Designing an antibody Fv against the toxin RelE

The target is RelE, the toxin of a bacterial toxin-antitoxin pair, from Gammaproteobacteria. The binder is an antibody Fv, a VH and a VL domain. Residues are numbered sequentially along each chain, not by an antibody scheme.

Target, RelE: MQALVPIGTFEAKARKLLGADGFDNMLDHLARAPKSGRIIKGTGGLRKVRIARPGQGKSGGTRVIYYYHNEDKPILLLLIYAKADRENLTDAQRAQLKKHVDAIIDEFG

Starting design, VH and VL: VH: EVKLDETGGGLVQPGRPMKLSCVASGFDWEATFFNWVRQSPEKGLEWVAQIFKILDGVETYYSDSVKGRFTISRDDSKSSVYLQMNNLRVEDMGIYYCTGKYLRDEYWGQGTSVTVSS VL: DVVMTQTPLSLPVSLGDQASISCRSSQSVLGIFGTTALRWYLQKPGQSPKVLIYKASNRASGVPDRFSGSGSGTDFTLKISRVEAEDLGVYFCSQNLNGRSTFGGGTKLEIK

Predicted complex (target, then binder):
Amino acid sequence: MQALVPIGTFEAKARKLLGADGFDNMLDHLARAPKSGRIIKGTGGLRKVRIARPGQGKSGGTRVIYYYHNEDKPILLLLIYAKADRENLTDAQRAQLKKHVDAIIDEFG
Amino acid sequence: EVKLDETGGGLVQPGRPMKLSCVASGFDWEATFFNWVRQSPEKGLEWVAQIFKILDGVETYYSDSVKGRFTISRDDSKSSVYLQMNNLRVEDMGIYYCTGKYLRDEYWGQGTSVTVSS
Amino acid sequence: DVVMTQTPLSLPVSLGDQASISCRSSQSVLGIFGTTALRWYLQKPGQSPKVLIYKASNRASGVPDRFSGSGSGTDFTLKISRVEAEDLGVYFCSQNLNGRSTFGGGTKLEIK
């Protein structure tokens, strides 16, 4: 069973965006289908998945950026944001996010 | 060349504030975990606070002994990390080191001395 | 917090001796990615600490091969196969799980 590890302020932000039930449903979804998110090119294996907010249409959903290595390692939950709050990542932002993730993976060992 | 230069230490009375600064150069500024670690003869090495980023979000952590009294911060334009220390206690005295960790690399500055004396 | 206990507190040696320093953690320091979050440092007189060993057994860049780290779980050892004058100082172990580092109390390596 893979652990899901929220990093930094991810959990607080996810609870705010999704509510308690929505947060639990997001965790269950990623635990069951960790490869369901699309690989983000240029980030060394980060993935992005759309997570619907309760009572919202598809345009009111969120994006979750997470790291999946394999079935034997924990899933790192890195960022969550509403689609309206953030544009697509630039090449520079993707490169920087990879560096942050590499550093976080090293810190958590 | 990687460098960490701490300043701002000195003598301070209990209950008063002090601000430490750390100028970092030669680091991947955005990806580095910066810390303050202090050293005293009685308690040895103690981690104090950490600051790092995930993309444009800043994350901070504090040891329980300083939480609520100390604030770590960063100024990206000056490549600087700060430690605002409020309500200083005698037990806070020691040499304060700024450290930077990125992957397997870890660097320590030379330290700045904080003396808390009534 | 994870408590790191070092023994001995003082280790008198002659140059050329082997030295062995123990570090015990109050709980496992095995990281969630399967690596051990344990570091060893040397602090020479008048200097700040410098990393010798990371991930329990990997030598940092520039560290001579007479230094070796070993151990797992909660019990760790730093060995110096032939002590040289430049090795004298205080050795610390630390764990850094989840970014909340804690340090051992130090072991002073000194001349008999």
């Amino acid at each position: 069973m893979q652990a899901l590890v929220p990093i930094g302020t991810f959990e607080a932000k996810a609870r705010k965006l999704l509510g308690a039930d929505g947060f639990d449903n997001m965790l269950d979804h990623l635990a069951r289908a960790p490869k369901s998110g699309r690989i983000i090119k240029g980030t060394g294996g980060l993935r992005k998945v759309r997570i619907a907010r309760p009572g919202q249409g598809k345009s009111g959903g969120t994006r979750v950026i997470y790291y999946y290595h394999n079935e034997d390692k924990p899933i790192l939950l890195l960022l969550i944001y509403a689609k309206a709050d953030r544009e697509n990542l630039t090449d520079a932002q993707r490169a920087q996010l990879k560096k942050h993730v590499d550093a976080i993976i090293d810190e958590f060992g | 060349e990687v460098k960490l230069d701490e300043t701002g230490g000195g003598l301070v009375q209990p209950g008063r504030p002090m601000k430490l600064s750390c100028v970092a150069s030669g680091f991947d500024w955005e990806a580095t975990f910066f810390n303050w670690v202090r050293q005293s003869p009685e308690k040895g090495l103690e981690w104090v606070a950490q600051i790092f980023k995930i993309l444009d979000g800043v994350e901070t952590y504090y040891s329980d002994s300083v939480k609520g009294r100390f604030t770590i911060s960063r100024d990206d334009s000056k490549s600087s990390v700060y430690l605002q220390m409020n309500n200083l206690r005698v037990e806070d005295m020691g040499i304060y080191y700024c450290t930077g960790k990125y992957l397997r690399d870890e660097y320590w500055g030379q330290g700045t001395s904080v003396t808390v004396s009534s | 917090d994870v408590v790191m206990t070092q023994t001995p507190l003082s280790l008198p040696v002659s140059l050329g001796d082997q030295a062995s320093i123990s570090c015990r953690s109050s709980q496992s320091v095995l990281g969630i990615f399967g690596t051990t979050a344990l570091r060893w440092y040397l602090q020479k007189p008048g200097q700040s600490p410098k990393v010798l060993i990371y991930k329990a057994s990997n030598r940092a860049s520039g560290v001579p091969d007479r230094f070796s780290g070993s151990g797992s779980g909660t019990d760790f050892t730093l060995k110096i196969s032939r002590v040289e004058a430049e090795d004298l100082g205080v050795y610390f172990c630390s764990q850094n799980l989840n970014g909340r580092s804690t340090f051992g109390g130090g072991t002073k390596l000194e001349i008999k």

The structures are models, and every gain, loss or null effect described here is likewise a computed estimate, not a measurement.

In the starting model, VH lies across the target's helical residues from Q93 to E107 and reaches neighboring strands and loops. I54 and L55 of VH bury themselves against greasy target residues: I54 meets I7, L79 and I104, while L55 meets L79 and Q93. Around them sit charged pairs: VH D28 with target K99, VH D56 with target R86, and VH K101 with target E107. VL covers the end of the target chain. Its F33 rests against Y67, L76, I105, F108 and G109, its backbone hydrogen-bonds to F108 and G109, and its K55 pairs with D106. Each mutant below changes one or two residues of the best design so far.

1. Does it matter which small residue sits at position 96 of VL, in CDR-L3? The mutation is VL N96->G, which removes the side chain. N96 only grazes target E107 to begin with. The change is predicted to be harmless, so the starting design remains the best design so far. G96 still just brushes E107. Probably little is lost because the asparagine was contributing little in this pose.

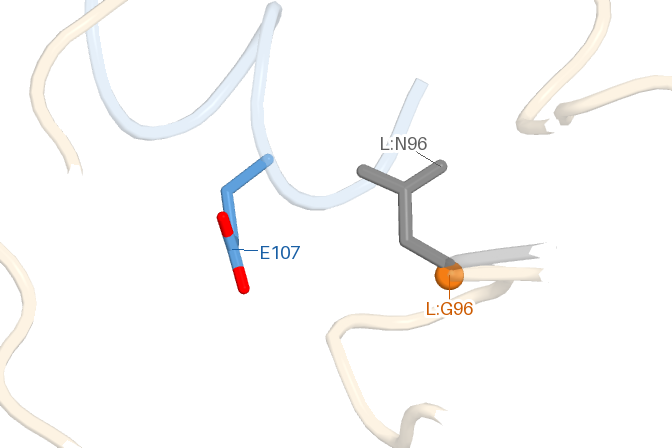
Close-up of VL N96->G near target E107, with the old side chain in gray, the new one in orange and the target in blue. The close-ups each come from a single predicted structure, whose polar contacts are dashed; a bond that most other predictions lack is treated as absent in the text.

2. What if a greasy CDR-H2 residue becomes partly polar while CDR-L1 gains an aromatic ring? This mutant combines VH I54->T with VL G31->Y. I54 nestles among target I7, L79 and I104; VL G31 has only slight contact with F108 and G109. Together the mutations are predicted to be severely damaging, and the best design so far is unchanged. The model cannot place either new side chain reliably. Threonine's hydroxyl may suit that greasy pocket poorly, but this double mutant cannot show which mutation does the harm.

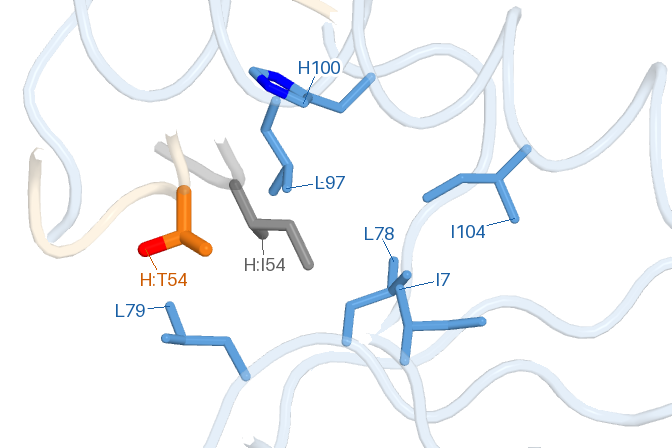
Close-up of VH I54->T, with target residues I7, L78, L79, L97, H100 and I104.

3. Can a rigid, uncharged residue stand in for an acid in CDR-H2? The mutation is VH D56->P. D56 forms a salt bridge with target R86. The prediction is that this is harmful, though not among the most drastic effects, and the mutant is set aside. No dependable position emerges for P56. The likely reason is charge: proline has none, so it cannot pair with the arginine.

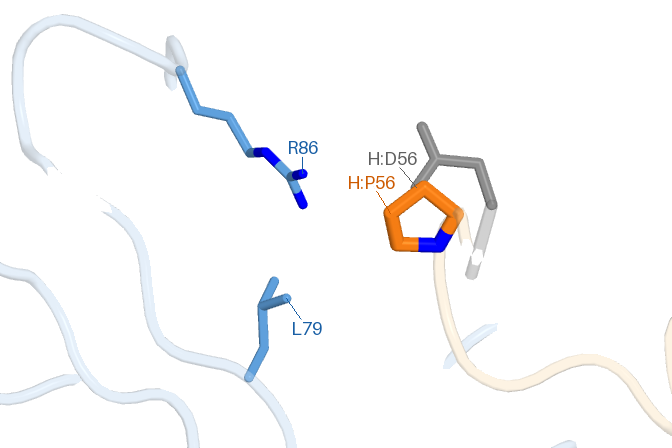
Close-up of VH D56->P, with target residues L79 and R86.

4. Is a salt bridge at the edge of CDR-H1 worth keeping? The mutation is VH D28->Q, which swaps a negative side chain for a neutral polar one. D28 pairs with target K99. The mutant is predicted to be advantageous and becomes the best design so far. Q28 itself has only light contact with K99. Elsewhere, VH A31 now touches H100, VH F52 reaches I104 and VH K101 pairs with D106, while VH E30 loses Q96 and VL N98 loses F108. These shifts do not clearly explain the gain; what they do show is that this salt bridge is not essential in the model.

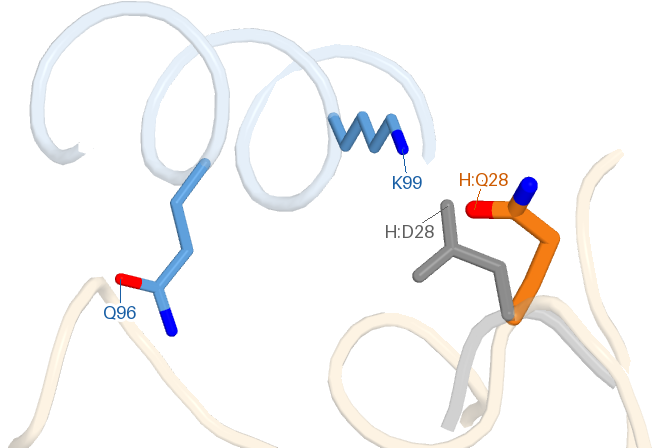
Close-up of VH D28->Q, with target residues Q96 and K99.

5. How particular is CDR-L1 about the shape of a greasy side chain at position 32? The mutation is VL I32->L, which keeps the size and moves the branch. I32 leans on target P74. The swap is predicted to be tolerated, with no real change either way, so I32 stays. L32 keeps P74, adds V5, and has backbone hydrogen bonds to F108 and G109. A similar greasy bulk is probably enough here.

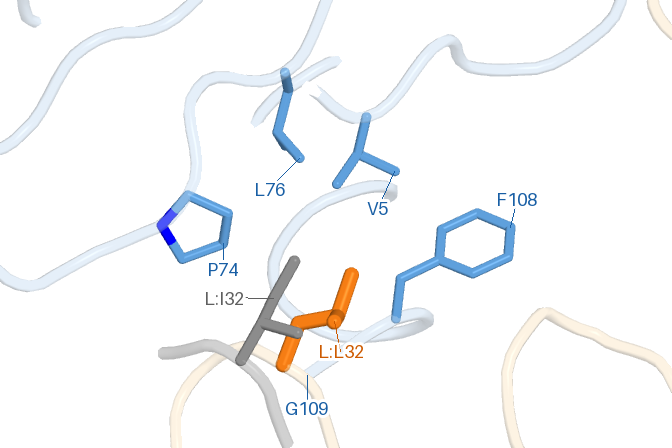
Close-up of VL I32->L, with target residues V5, P74, L76, F108 and G109.

6. What does an amide do in place of the isoleucine of CDR-H2? The mutation is VH I54->N, made alone. In the best design so far, I54 still fits against target I7, L79 and I104. The mutant is predicted to be severely harmful and is not carried forward. The model offers no trustworthy placement for N54. Asparagine is polar, and it probably pays a price when surrounded by greasy side chains without gaining a partner for its amide.

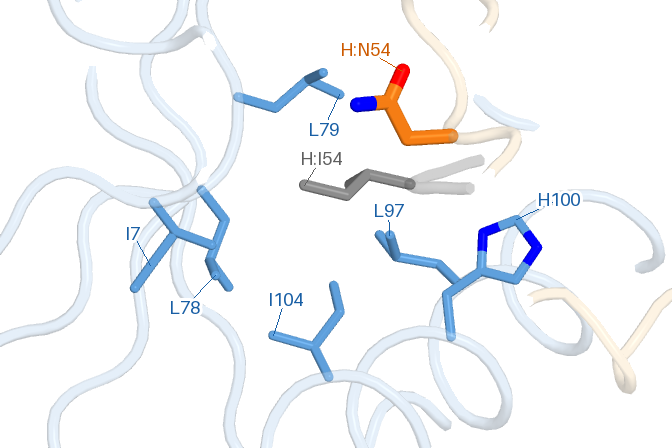
Close-up of VH I54->N, with target residues I7, L78, L79, L97, H100 and I104.

7. Does CDR-H1 need the charge and length of its glutamate? The mutation is VH E30->S. The backbone of E30 hydrogen-bonds to target H100, a contact that does not depend directly on the side chain. The mutant is predicted to be harmless, about level with the best design so far, which stays as it is. S30 keeps the backbone bond, and its side chain hydrogen-bonds to Q96 and H100. A small polar group seems able to serve here as well as a charged one.

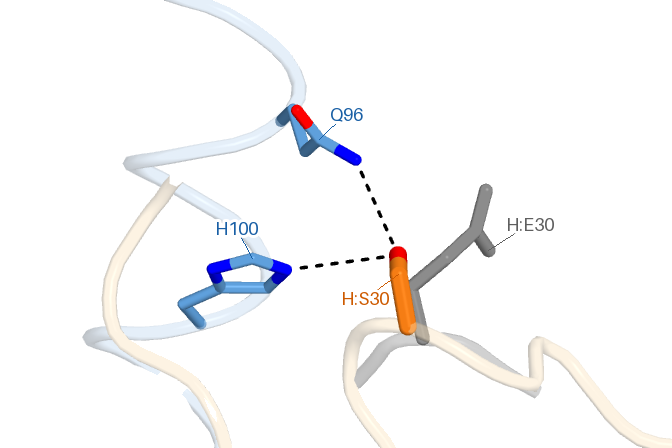
Close-up of VH E30->S, with target residues Q96 and H100.

8. Is a greasy residue without a ring enough at position 33 of VL? The mutation is VL F33->L. The phenylalanine lies against target K73, L76, I105 and G109, and its backbone hydrogen-bonds to G109. The prediction is strongly damaging, and F33 is retained. L33 cannot be placed with confidence. Leucine is greasy too, so the likely loss is the size and flat aromatic surface of phenylalanine.

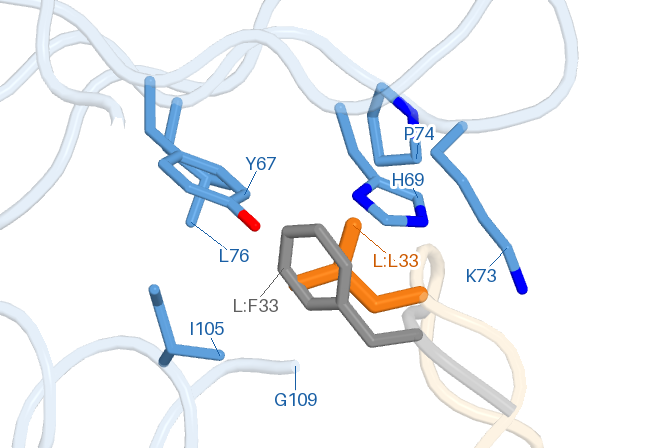
Close-up of VL F33->L, with target residues Y67, H69, K73, P74, L76, I105 and G109.

9. Could a charged side chain work beside I54? The mutation is VH L55->E. L55 sits against target L79, Q93, Q96 and L97, and its backbone hydrogen-bonds to H100. The mutant is predicted to be severely damaging, leaving the best design so far in place. The model finds no reliable position for E55. A negative charge is probably a poor exchange for leucine's contacts with L79 and L97.

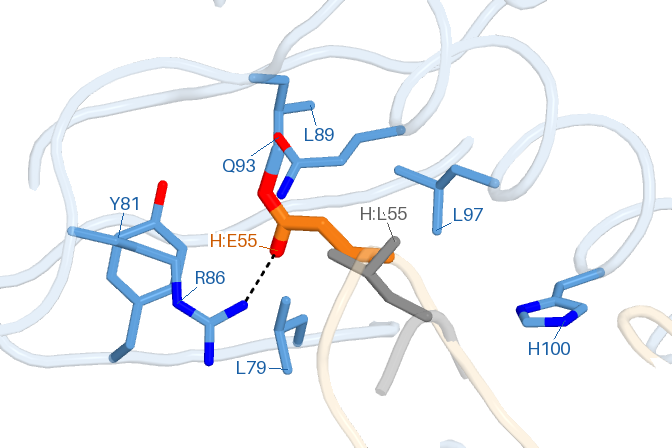
Close-up of VH L55->E, with target residues L79, Y81, R86, L89, Q93, L97 and H100.

10. If position 54 of VH stays greasy, does the exact shape matter? The mutation is VH I54->M, which trades a compact branched side chain for a longer, unbranched one. I54 touches target I7, L79 and I104. Even this mutant is predicted to be severely harmful, and I54 stays. M54 holds on to L79 and meets H100, but loses I7 and I104. Nearby, VH A31 gives up H100, and VH K101 and L103 give up D106. Methionine's different shape probably fills the site less well, so greasiness alone does not suffice.

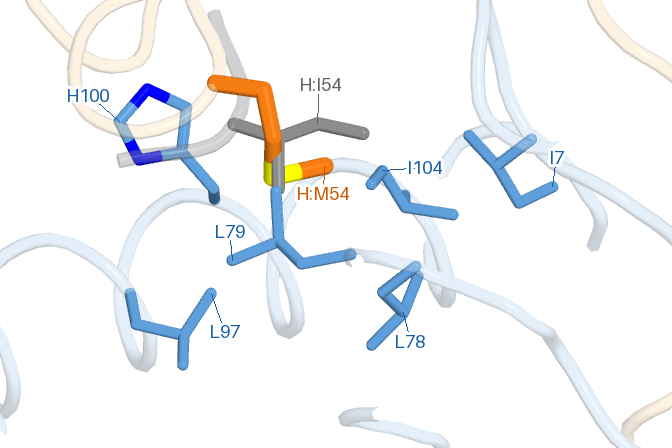
Close-up of VH I54->M, with target residues I7, L78, L79, L97, H100 and I104.

11. Is there room for a side chain at the glycine next to VL F33? The mutation is VL G34->V. G34 has only faint contact with target G109. The mutant is predicted to be strongly damaging, so the glycine remains. V34 does gain a contact, with K73, and VH E30 gains a hydrogen bond to Q96, but VH K101 loses its salt bridge with D106. The added bulk is probably the problem: a new contact does not make up for crowding a spot that held no side chain.

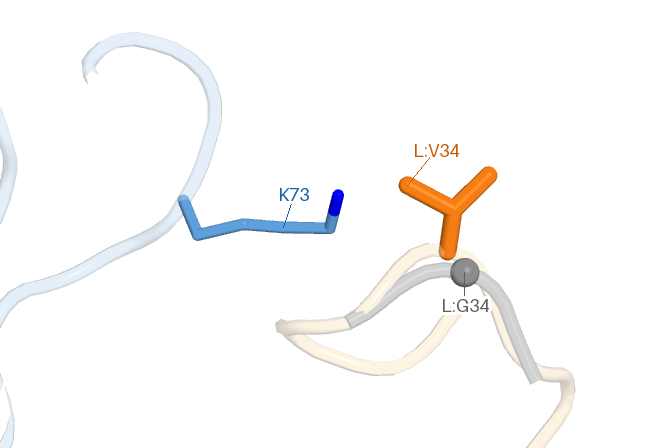
Close-up of VL G34->V, with target residue K73.

12. Would a small, uncharged residue do at position 55 of VH? The mutation is VH L55->S. As before, L55 covers target L79, Q93, Q96 and L97, with a backbone hydrogen bond to H100. The mutant is predicted to be severely harmful and is dropped. S55 has no dependable placement. Serine is short and polar, so it probably cannot replace leucine's greasy surface; removing the charge seen in E55 is not enough.

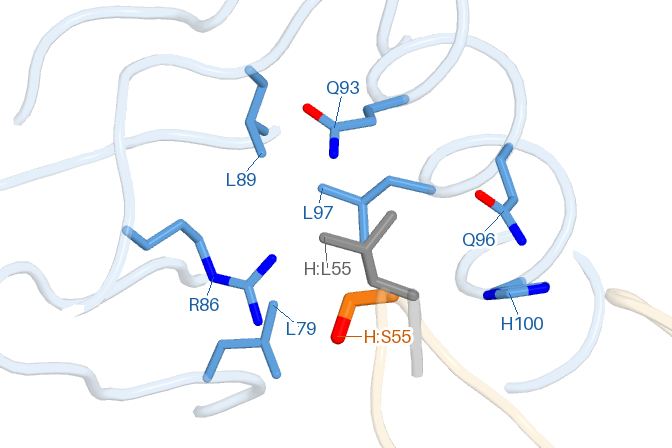
Close-up of VH L55->S laid onto the earlier design's pose, with target residues L79, R86, L89, Q93, Q96, L97 and H100.

13. Can a position that touches nothing be put to use? The mutation is VH G57->N, in CDR-H2. G57 has no lasting contact with the target. The mutant is predicted to be helpful and becomes the best design so far, now carrying VH Q28 and N57. N57 hydrogen-bonds to target K13 and rests against L79. Elsewhere, VH E30 hydrogen-bonds to Q96 and VL N98 touches F108. A polar side chain where there was none probably adds useful contact with the lysine.

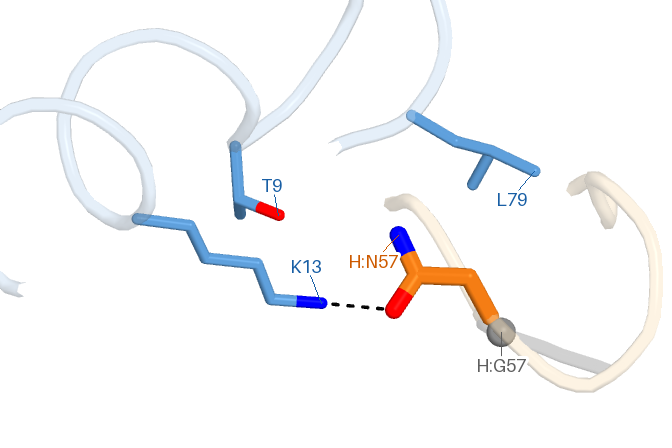
Close-up of VH G57->N, with target residues T9, K13 and L79.

14. Does position 96 of VL respond to a small polar residue? The mutation is VL N96->S. N96 has only marginal contact with target E107. The mutant is predicted to be tolerated, with no clear difference, and N96 stays. S96 touches E107 just as lightly. The model also drops the VH E30 bond to Q96 and the VH K101 bridge to D106, yet the prediction hardly moves. The side chain at 96 probably carries little weight in this pose.

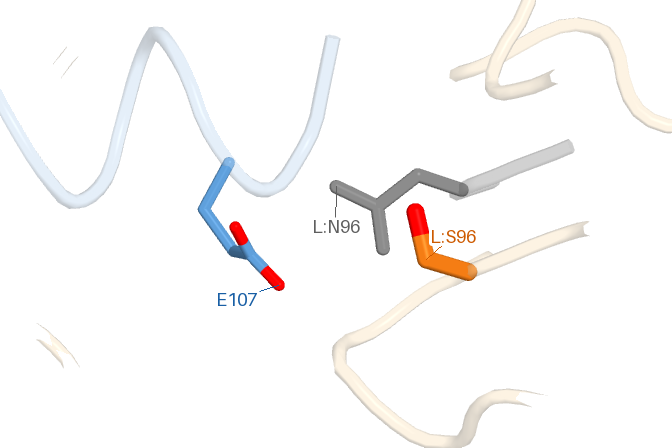
Close-up of VL N96->S, with target residue E107.

15. What if a polar residue at the end of the target chain turns greasy? The mutation is VL T35->I. T35 meets target G109 through a backbone-to-backbone hydrogen bond, a side-chain hydrogen bond to the G109 backbone, and direct contact. The mutant is predicted to be harmful, to a moderate degree, and T35 is kept. I35 retains the backbone bond and the contact but not the side-chain bond, which isoleucine cannot form. That loss may contribute, even though VH K53 and Y102 gain contacts with H100 and K99.

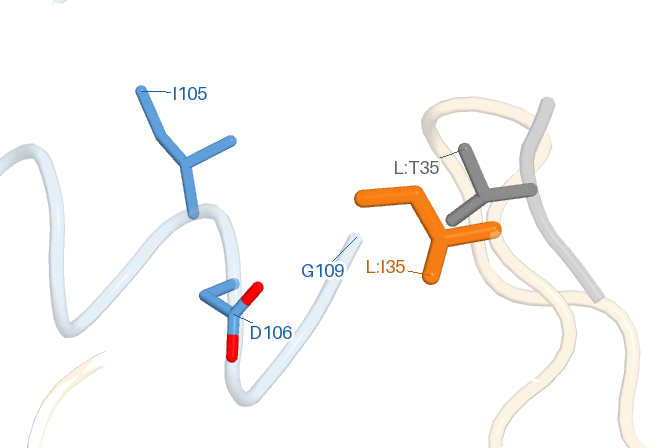
Close-up of VL T35->I, with target residues I105, D106 and G109.

16. What follows from trimming an aromatic ring in CDR-H1 while adding a positive charge in CDR-L1? This mutant joins VH F33->I with VL G31->K. VH F33 touches target A103, I104 and E107; VL G31 lightly touches F108 and G109. The pair is predicted to be advantageous, and the mutant becomes the best design so far. I33 keeps A103 and E107 but gives up I104. The side chain of K31 hydrogen-bonds to the backbone of D106 and E107 and lies on G109, while VL G34 and T35 lose their hydrogen bonds to G109. Lysine's charge may suit this acidic stretch, but the two mutations were never separated.

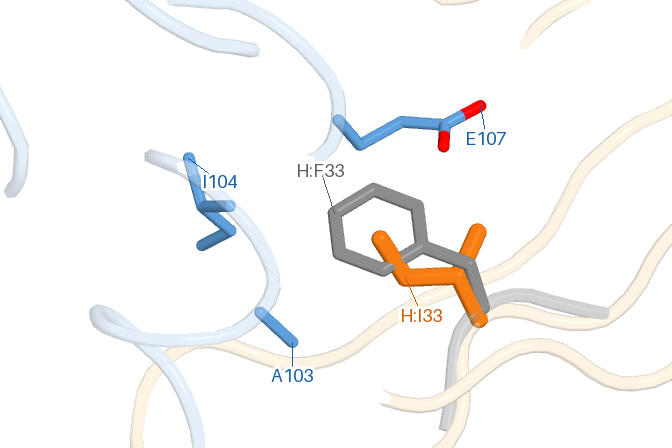
Close-up of VH F33->I, with target residues A103, I104 and E107.

The overall best design is therefore the one carrying VH D28->Q, F33->I and G57->N together with VL G31->K. It is predicted to be far better than the starting design, and its modelled interface is confident.

Final design, VH and VL: VH: EVKLDETGGGLVQPGRPMKLSCVASGFQWEATIFNWVRQSPEKGLEWVAQIFKILDNVETYYSDSVKGRFTISRDDSKSSVYLQMNNLRVEDMGIYYCTGKYLRDEYWGQGTSVTVSS VL: DVVMTQTPLSLPVSLGDQASISCRSSQSVLKIFGTTALRWYLQKPGQSPKVLIYKASNRASGVPDRFSGSGSGTDFTLKISRVEAEDLGVYFCSQNLNGRSTFGGGTKLEIK

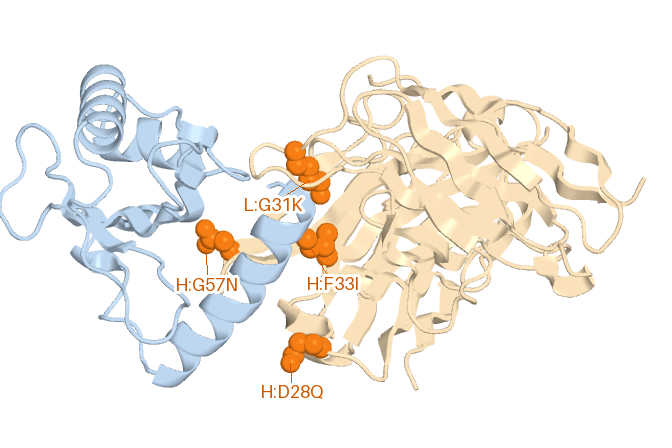
The whole final complex, with the target in pale blue, the binder in pale orange, and the side chains that differ from the start as orange spheres.

What does this target want from a binder? The predictions favor a greasy center flanked by polar and charged contacts. At VH 54, keep isoleucine: asparagine and methionine each fail badly alone, and threonine fails in a double mutant. This site seems to need both greasiness and the right shape. At VH 55, keep leucine, since neither a charged nor a small polar residue replaces it. At VL 33, keep the aromatic ring, and at VL 34 avoid the bulk of valine.

Around that center, an acid at VH 56 suits target R86, and proline there is disfavored. Yet not every salt bridge is precious: glutamine at VH 28 is predicted to improve on the aspartate that paired with K99. Asparagine at VH 57 is favored, with K13 as its partner. Near D106 and E107, lysine at VL 31 looks promising, but its benefit is known only together with isoleucine at VH 33. Threonine at VL 35 is preferred to isoleucine, though its side-chain bond to G109 cannot be indispensable, because the final design lacks it.

Some positions leave freedom. VH 30 accepts serine, VL 32 accepts leucine, and VL 96 accepted glycine and serine in earlier versions of the design; in the final model N96 hydrogen-bonds to E107, so that freedom may have narrowed. The predictions favor guarding the greasy center first, then seeking gains at the polar rim.